How can a small helical protein grip a surface where exposed hydrophobic side chains lie among charged and polar groups? It must cover the greasy parts while leaving the polar ones a partner or access to water. The strands and loops of our target, a bacterial cupin type-1 domain-containing protein, pose this problem to an 85-residue minibinder. All structures and binding effects here are computed estimates, and only experiments could confirm them.

Target sequence: MTEPQIHLFKDDGIIPNHPTLPLLYYQNAVELNGTDDAAVFERLFYNNNWKGSWRNGVYPFPHYHAAAHEVLGVYSGTGQIRLGGSNGIITKVQPGDVIIIPAGVGHENLGASIDFGVVGAYPPGQTPDVQHGDPKERKWVLDAIDKVPLPISDPVFGATGPLLFHWQ

Starting binder: VSRSSSRSAAERVRRQLERMRRRALRDDSDDPDRRALRRYALDMIDQALDAIDRGEYDLAKLLRAVQRAERMLDDDYYDDRRRRQ

Co-folded model of the target and the binder:
């Protein structure tokens, strides 16, 4: 039930993705009751040492973060999200879903309901940048991605969660 | 909330959405990312206007959609939002 989908995405020449860290996608991993559901994700991520949370949507253009790993929790609505760049996957996300996105891994909103909302958070000390695949920045971003520290806990399942098995 | 008060709020939202729609349609940027933001905002606006026309809406969700569309049409909204915690 709570086993994540695991996706390792290859560099596509524009979106670097991550050579060794897979994206983890937990479908319906968090129970929501329809009341203040964003706060459920905020508390969960914080308690599992993923900080700096915010509430919004996902950009409708391809992008990635070179300086931070990211977790997204879907608290409202639905969205069709491309993960991993042009050769990645397209998935429809729903409330209760969690997506753990390694530094470098592309993501893009292809279309969403008007009430679509996610909570985003990051491992301590990691501040996201927004990268669009600029060729002039490519050497810098590949080096930065390689240096982003691994988190110490799974944002959903804590110190013994699947993330720690897959991100070694 | 009275029915008159709620209908009045939805009509104000409709007018705001229509202004935002006109602004978005005038945006002639060649930047692919800006075009994607505009397309997404127009889709959100059109869905909200359609919901108002049908009388099938949650006012709180409608107001949230308006706020998000407005911020998306601001040149720096998403960049500022994501760079800030």
């Amino acid at each position: 039930m709570t086993e994540p989908q695991i996706h390792l995405f290859k560099d596509d020449g524009i979106i670097p993705n991550h050579p060794t860290l897979p994206l983890l996608y937990y479908q319906n991993a968090v129970e929501l009751n329809g009341t203040d559901d964003a706060a459920v994700f905020e508390r969960l991520f914080y308690n599992n040492n993923w900080k700096g949370s915010w509430r919004n949507g996902v950009y409708p253009f391809p992008h990635y973060h070179a300086a931070a790993h990211e977790v997204l929790g879907v608290y409202s609505g639905t969205g069709q999200i491309r993960l991993g760049g042009s050769n990645g996957i397209i998935t429809k996300v729903q409330p209760g879903d969690v997506i753990i996105i390694p530094a470098g891994v592309g993501h893009e909103n292809l279309g969403a309901s008007i009430d679509f909302g996610v909570v985003g958070a990051y491992p301590p000390g990691q501040t996201p940048d927004v990268q669009h695949g600029d060729p002039k920045e490519r050497k810098w971003v590949l080096d930065a991605i390689d240096k982003v520290p691994l988190p110490i806990s799974d944002p959903v399942f804590g110190a013994t969660g699947p993330l720690l098995f897959h991100w070694q | 909330v009275s029915r008159s008060s709620s209908r009045s709020a939805a009509e104000r939202v409709r007018r705001q959405l229509e202004r935002m729609r006109r602004r978005a349609l005038r945006d002639d940027s060649d930047d692919p990312d800006r075009r994607a933001l505009r397309r997404y905002a127009l889709d959100m606006i059109d869905q909200a206007l359609d919901a108002i026309d049908r009388g099938e809406y949650d006012l709180a969700k409608l107001l949230r959609a308006v706020q998000r569309a407005e911020r998306m049409l601001d040149d720096d909204y998403y960049d500022d939002r994501r760079r800030r915690q």

Initially, the binder's helix 2 lies against the target's P60, F61, H132, N109, A112 and I114, while helix 3 meets the target's I114, D115, F116 and Y75.

## Variant 1: S2P

Q: What does S2P do in the binder's N-terminal loop?

A: Predicted binding is unchanged. Neither serine nor proline holds a steady contact with the target. The pose shifts and the binder's D33 now packs against the target's H132, without evident benefit. The starting design stays.

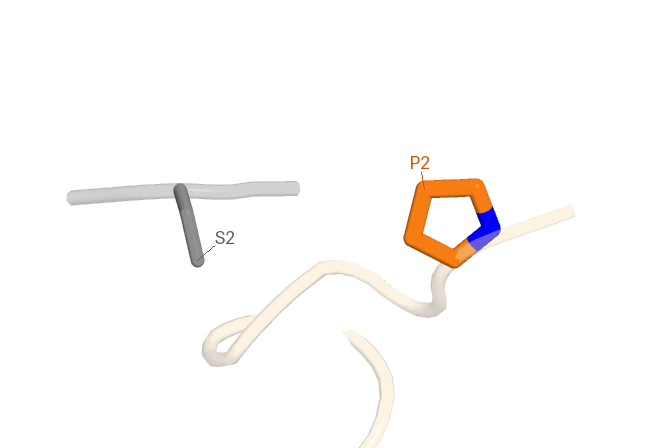
S2P with the old binder laid onto the new pose, the old side chain gray and the new orange; no target residue (blue in close-ups) is near enough to draw. Each close-up shows one of several predicted models, with close polar atoms joined by dashes; the text follows the consensus of the predictions, so the two can differ.

## Variant 2: A41I

Q: How does A41I in helix 2 fare?

A: The modelled interface improves greatly, and A41I is carried forward. Neither side chain steadily touches the target, but the pose shifts. The salt bridge to the target's D115 passes from the binder's K61 to R64, K61 gains packing on the target's I114, and the binder's R71 hydrogen-bonds to the target's R55 backbone. Binder L37 and Y40 lose their respective contacts with target F61 and A112. The larger hydrophobic side chain may act indirectly, by changing how the helices pack together.

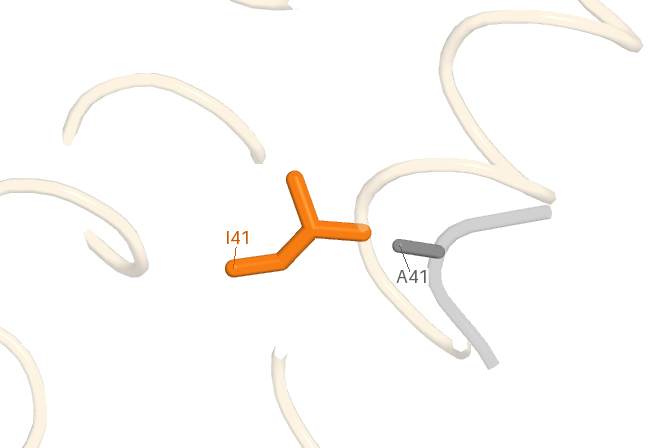
A41I, with no target residue close enough to show.

## Variant 3: A48K

Q: What follows from A48K, further along helix 2?

A: It is predicted to destabilize the complex severely and is dropped. The alanine only grazes the target's I114, and lysine yields no reliable pose. A long, charged side chain may fit poorly beside that hydrophobic residue, though without a trustworthy structure this remains a guess.

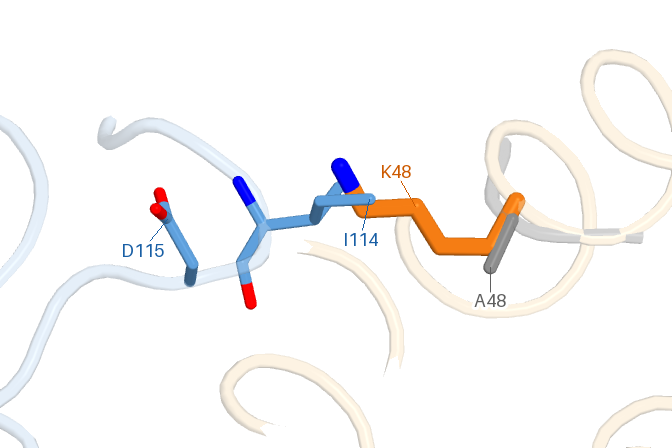
A48K laid onto the earlier design's pose, with target I114 and D115.

## Variant 4: K61Q

Q: What happens with K61Q in helix 3?

A: Predicted binding is improved, and K61Q joins A41I in the best design so far. The pose shifts, yet glutamine packs against the target's I114 and D115 just as lysine did, so the contacts leave the gain unexplained. Lysine had already lost its salt bridge, and a neutral amide may be easier to hold against I114 than an unpaired charge.

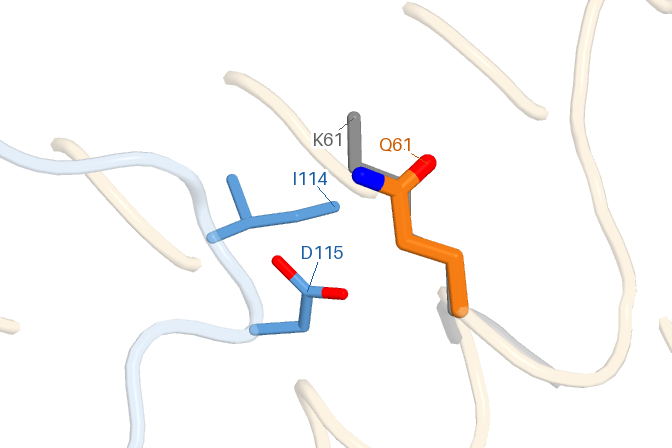
K61Q with target I114 and D115.

## Variant 5: Y40M

Q: What is the effect of Y40M in helix 2?

A: The modelled interface deteriorates sharply, so tyrosine stays. Its ring lies against the target's P60 and N109, and it hydrogen-bonds to N109. Methionine keeps only the P60 contact. This spot probably suits a side chain that combines a flat surface for the proline with a polar tip for the asparagine.

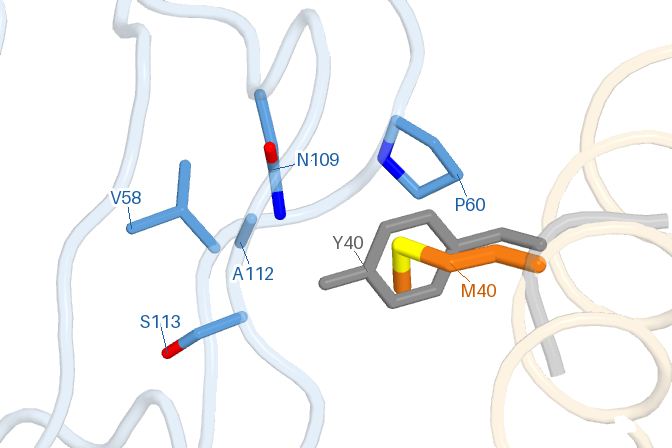
Y40M with target V58, P60, N109, A112 and S113.

## Variant 6: A65V

Q: How does the complex respond to A65V in helix 3?

A: The substitution is predicted to be strongly deleterious and is discarded. Both residues pack against the target's I114. Elsewhere, the binder's R71 gains packing on the target's R55, while the binder's D75 loses a hydrogen bond to the target's N56. Perhaps the helix sits too close to I114 to accommodate valine's branches.

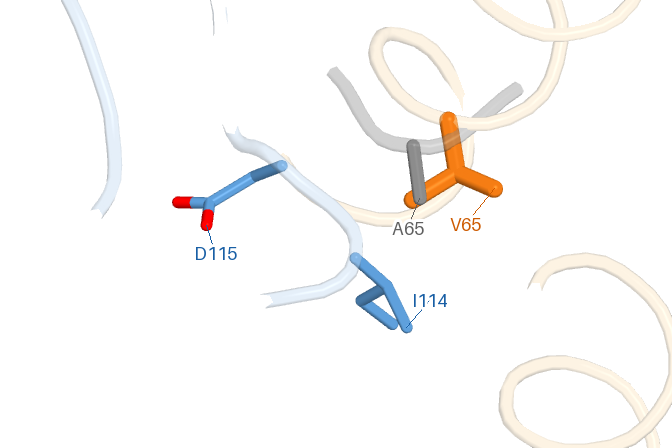
A65V with target I114 and D115.

## Variant 7: R71Y

Q: What does R71Y bring to helix 3?

A: Predicted binding is greatly reduced, and arginine is retained. It packs against the target's N56 and donates a hydrogen bond to the target's R55 backbone. Tyrosine preserves the packing but loses the bond, suggesting that a rigid ring cannot stand in for arginine's flexible, polar reach.

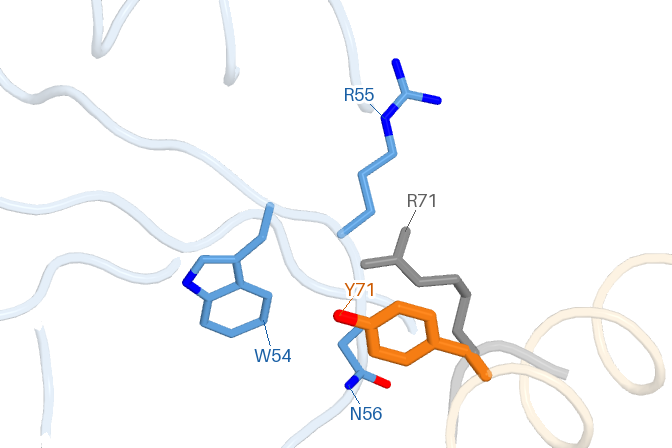
R71Y with target W54, R55 and N56.

## Variant 8: R68V

Q: One helical turn earlier, what comes of R68V?

A: It is predicted to stabilize the complex, so the best design so far becomes A41I/K61Q/R68V. Arginine packed against the target's N56 and hydrogen-bonded to its Y75 and F116 backbone. Valine gives these up and packs directly on F116. Compact hydrophobic contact may be worth more here than bonds that require stripping water from a charge.

The binder's L37 also gains contact with the target's Y59. The binder's R71 trades its backbone hydrogen bond for packing on the target's R55, bringing like charges close, so that bond is apparently dispensable in this setting.

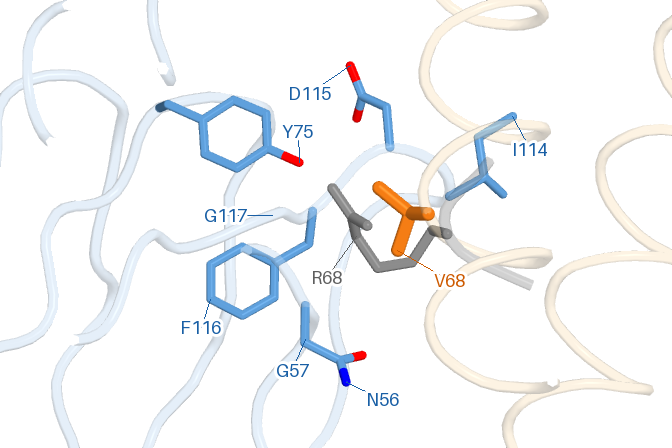
R68V with target N56, Y75, F116 and neighboring residues.

## Variant 9: R84Q

Q: What does R84Q change in helix 4?

A: It is predicted to be neutral and is not adopted. Neither residue engages the target steadily, which probably explains why removing the charge matters little.

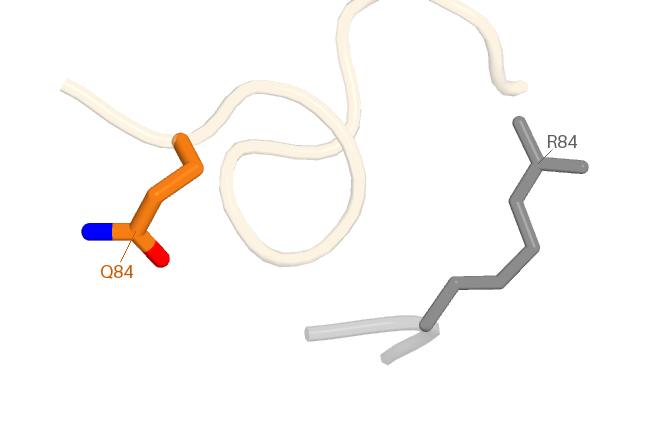
R84Q with the old binder laid onto the new pose and no target residue near enough to draw.

## Variant 10: V1G

Q: And V1G, at the binder's N-terminus?

A: The modelled interface is about as good as before, so valine remains. With or without a side chain, this loop position makes no lasting contact with the target.

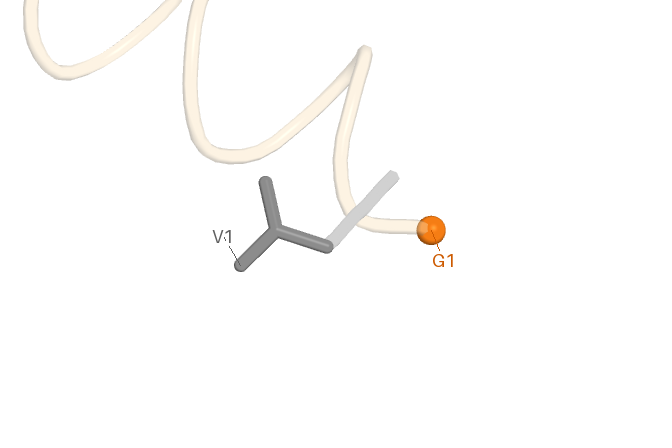
V1G with the old binder laid onto the new pose and no target residue within drawing range.

## Variant 11: A36L

Q: How does A36L in helix 2 compare?

A: Predicted binding is essentially unchanged, and alanine stays. It brushes the target's P60, whereas leucine reaches the target's F61. That hydrophobic pairing is chemically reasonable, but the binder already touches F61, and further coverage may add little.

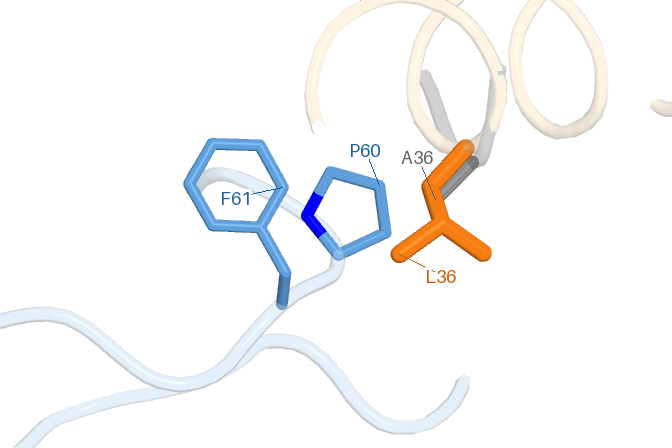
A36L with target P60 and F61.

## Variant 12: A65F

Q: What happens with A65F in helix 3?

A: The modelled interface deteriorates markedly, and the substitution is set aside. Phenylalanine still touches the target's I114, but the pose shifts and the binder's Q47 and Q61 lose contact with that residue. Binder V68 and M72 gain packing on target N56 and Y59, respectively, and binder R71 leaves the like charge of target R55, yet these changes do not compensate. As with valine, added bulk seems to disturb a close fit.

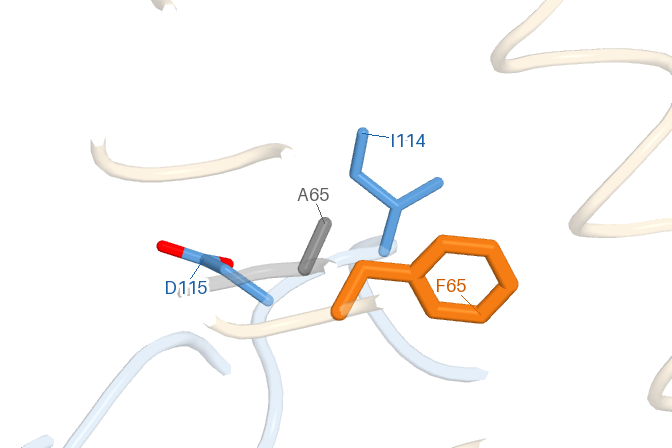
A65F with target I114 and D115.

## Variant 13: R83A

Q: What results from R83A in helix 4?

A: Predicted binding stays level, and the design is left as it was. Like its neighbor, this position has no steady contact with the target before or after substitution.

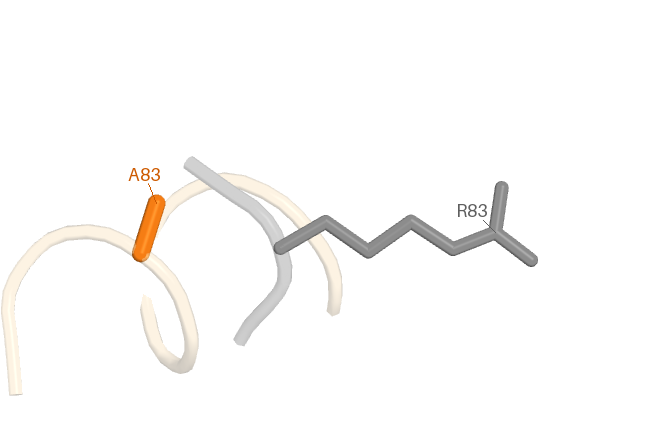
R83A with the old binder laid onto the new pose and no target residue close enough to show.

## Variant 14: M44K

Q: What does M44K do in helix 2?

A: The substitution is predicted to be neutral, so methionine is kept. Lysine preserves the packing on the target's I114 and adds a hydrogen bond to the target's A112 backbone. The binder's Q61 gains a hydrogen bond to the target's D115, and the binder's A65 gains packing on it. Lysine's hydrocarbon stem probably mimics methionine, while the cost of partly burying its charge may cancel the gains.

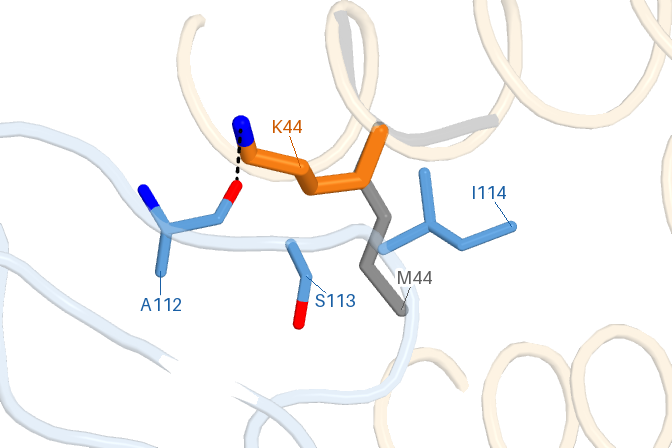
M44K with target A112, S113 and I114.

## Variant 15: A65Y

Q: How does A65Y in helix 3 fare?

A: It is predicted to destabilize the complex strongly and is rejected. Alanine rests against the target's I114, whereas tyrosine gives no dependable pose from which to read contacts. Together with valine and phenylalanine, this suggests a tight size limit.

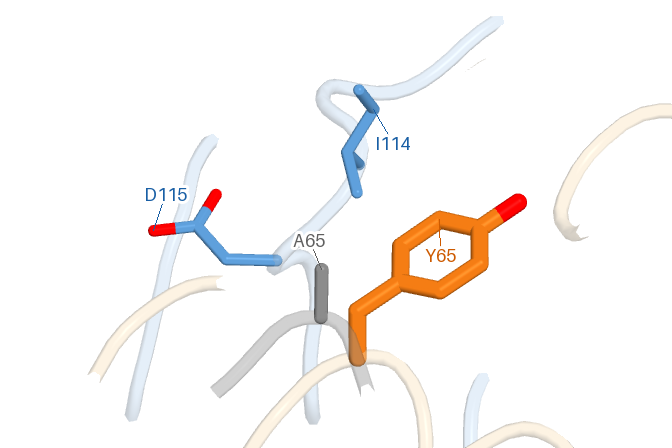
A65Y with target I114 and D115.

## What this target wants

The best design overall is A41I/K61Q/R68V, with a confidently modelled interface and predicted binding far better than at the start.

Final binder: VSRSSSRSAAERVRRQLERMRRRALRDDSDDPDRRALRRYILDMIDQALDAIDRGEYDLAQLLRAVQVAERMLDDDYYDDRRRRQ

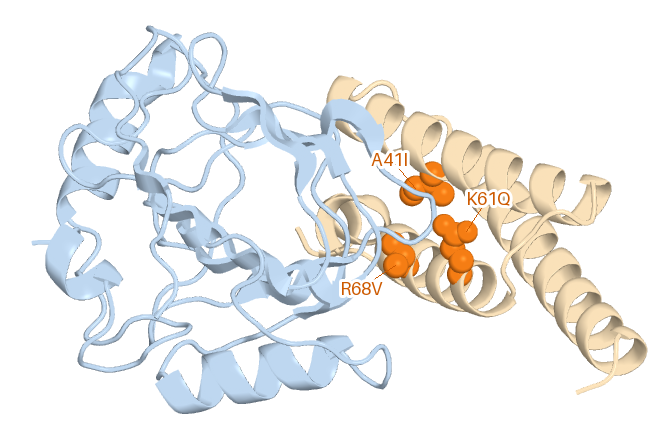
The whole final complex, target pale blue and binder pale orange, with side chains that differ from the start as orange spheres.

The predictions favor a close fit around the target's I114, made by the binder's M44, Q47, Q61 and A65. Position 65 prefers alanine, 61 does better with neutral glutamine than lysine, and 44 accepts a long chain of either methionine or lysine. They also favor compact, hydrophobic V68 against the target's F116, aromatic Y40 spanning the target's P60 and N109, arginine at 71 beside the target's R55, and isoleucine at 41 supporting the interface indirectly.

Other modelled contacts were never probed by substitution. Binder R64 forms a salt bridge with target D115 and a hydrogen bond with S76. Binder D33, L37, D75 and Y77 together cover the target's N56, Y59, P60, F61, V130 and H132.

The predictions argue against added bulk at binder position 65, lysine at 48, methionine at 40 and tyrosine at 71. They offer little reward for the substitutions tried at the chain ends, or for extra contacts as such.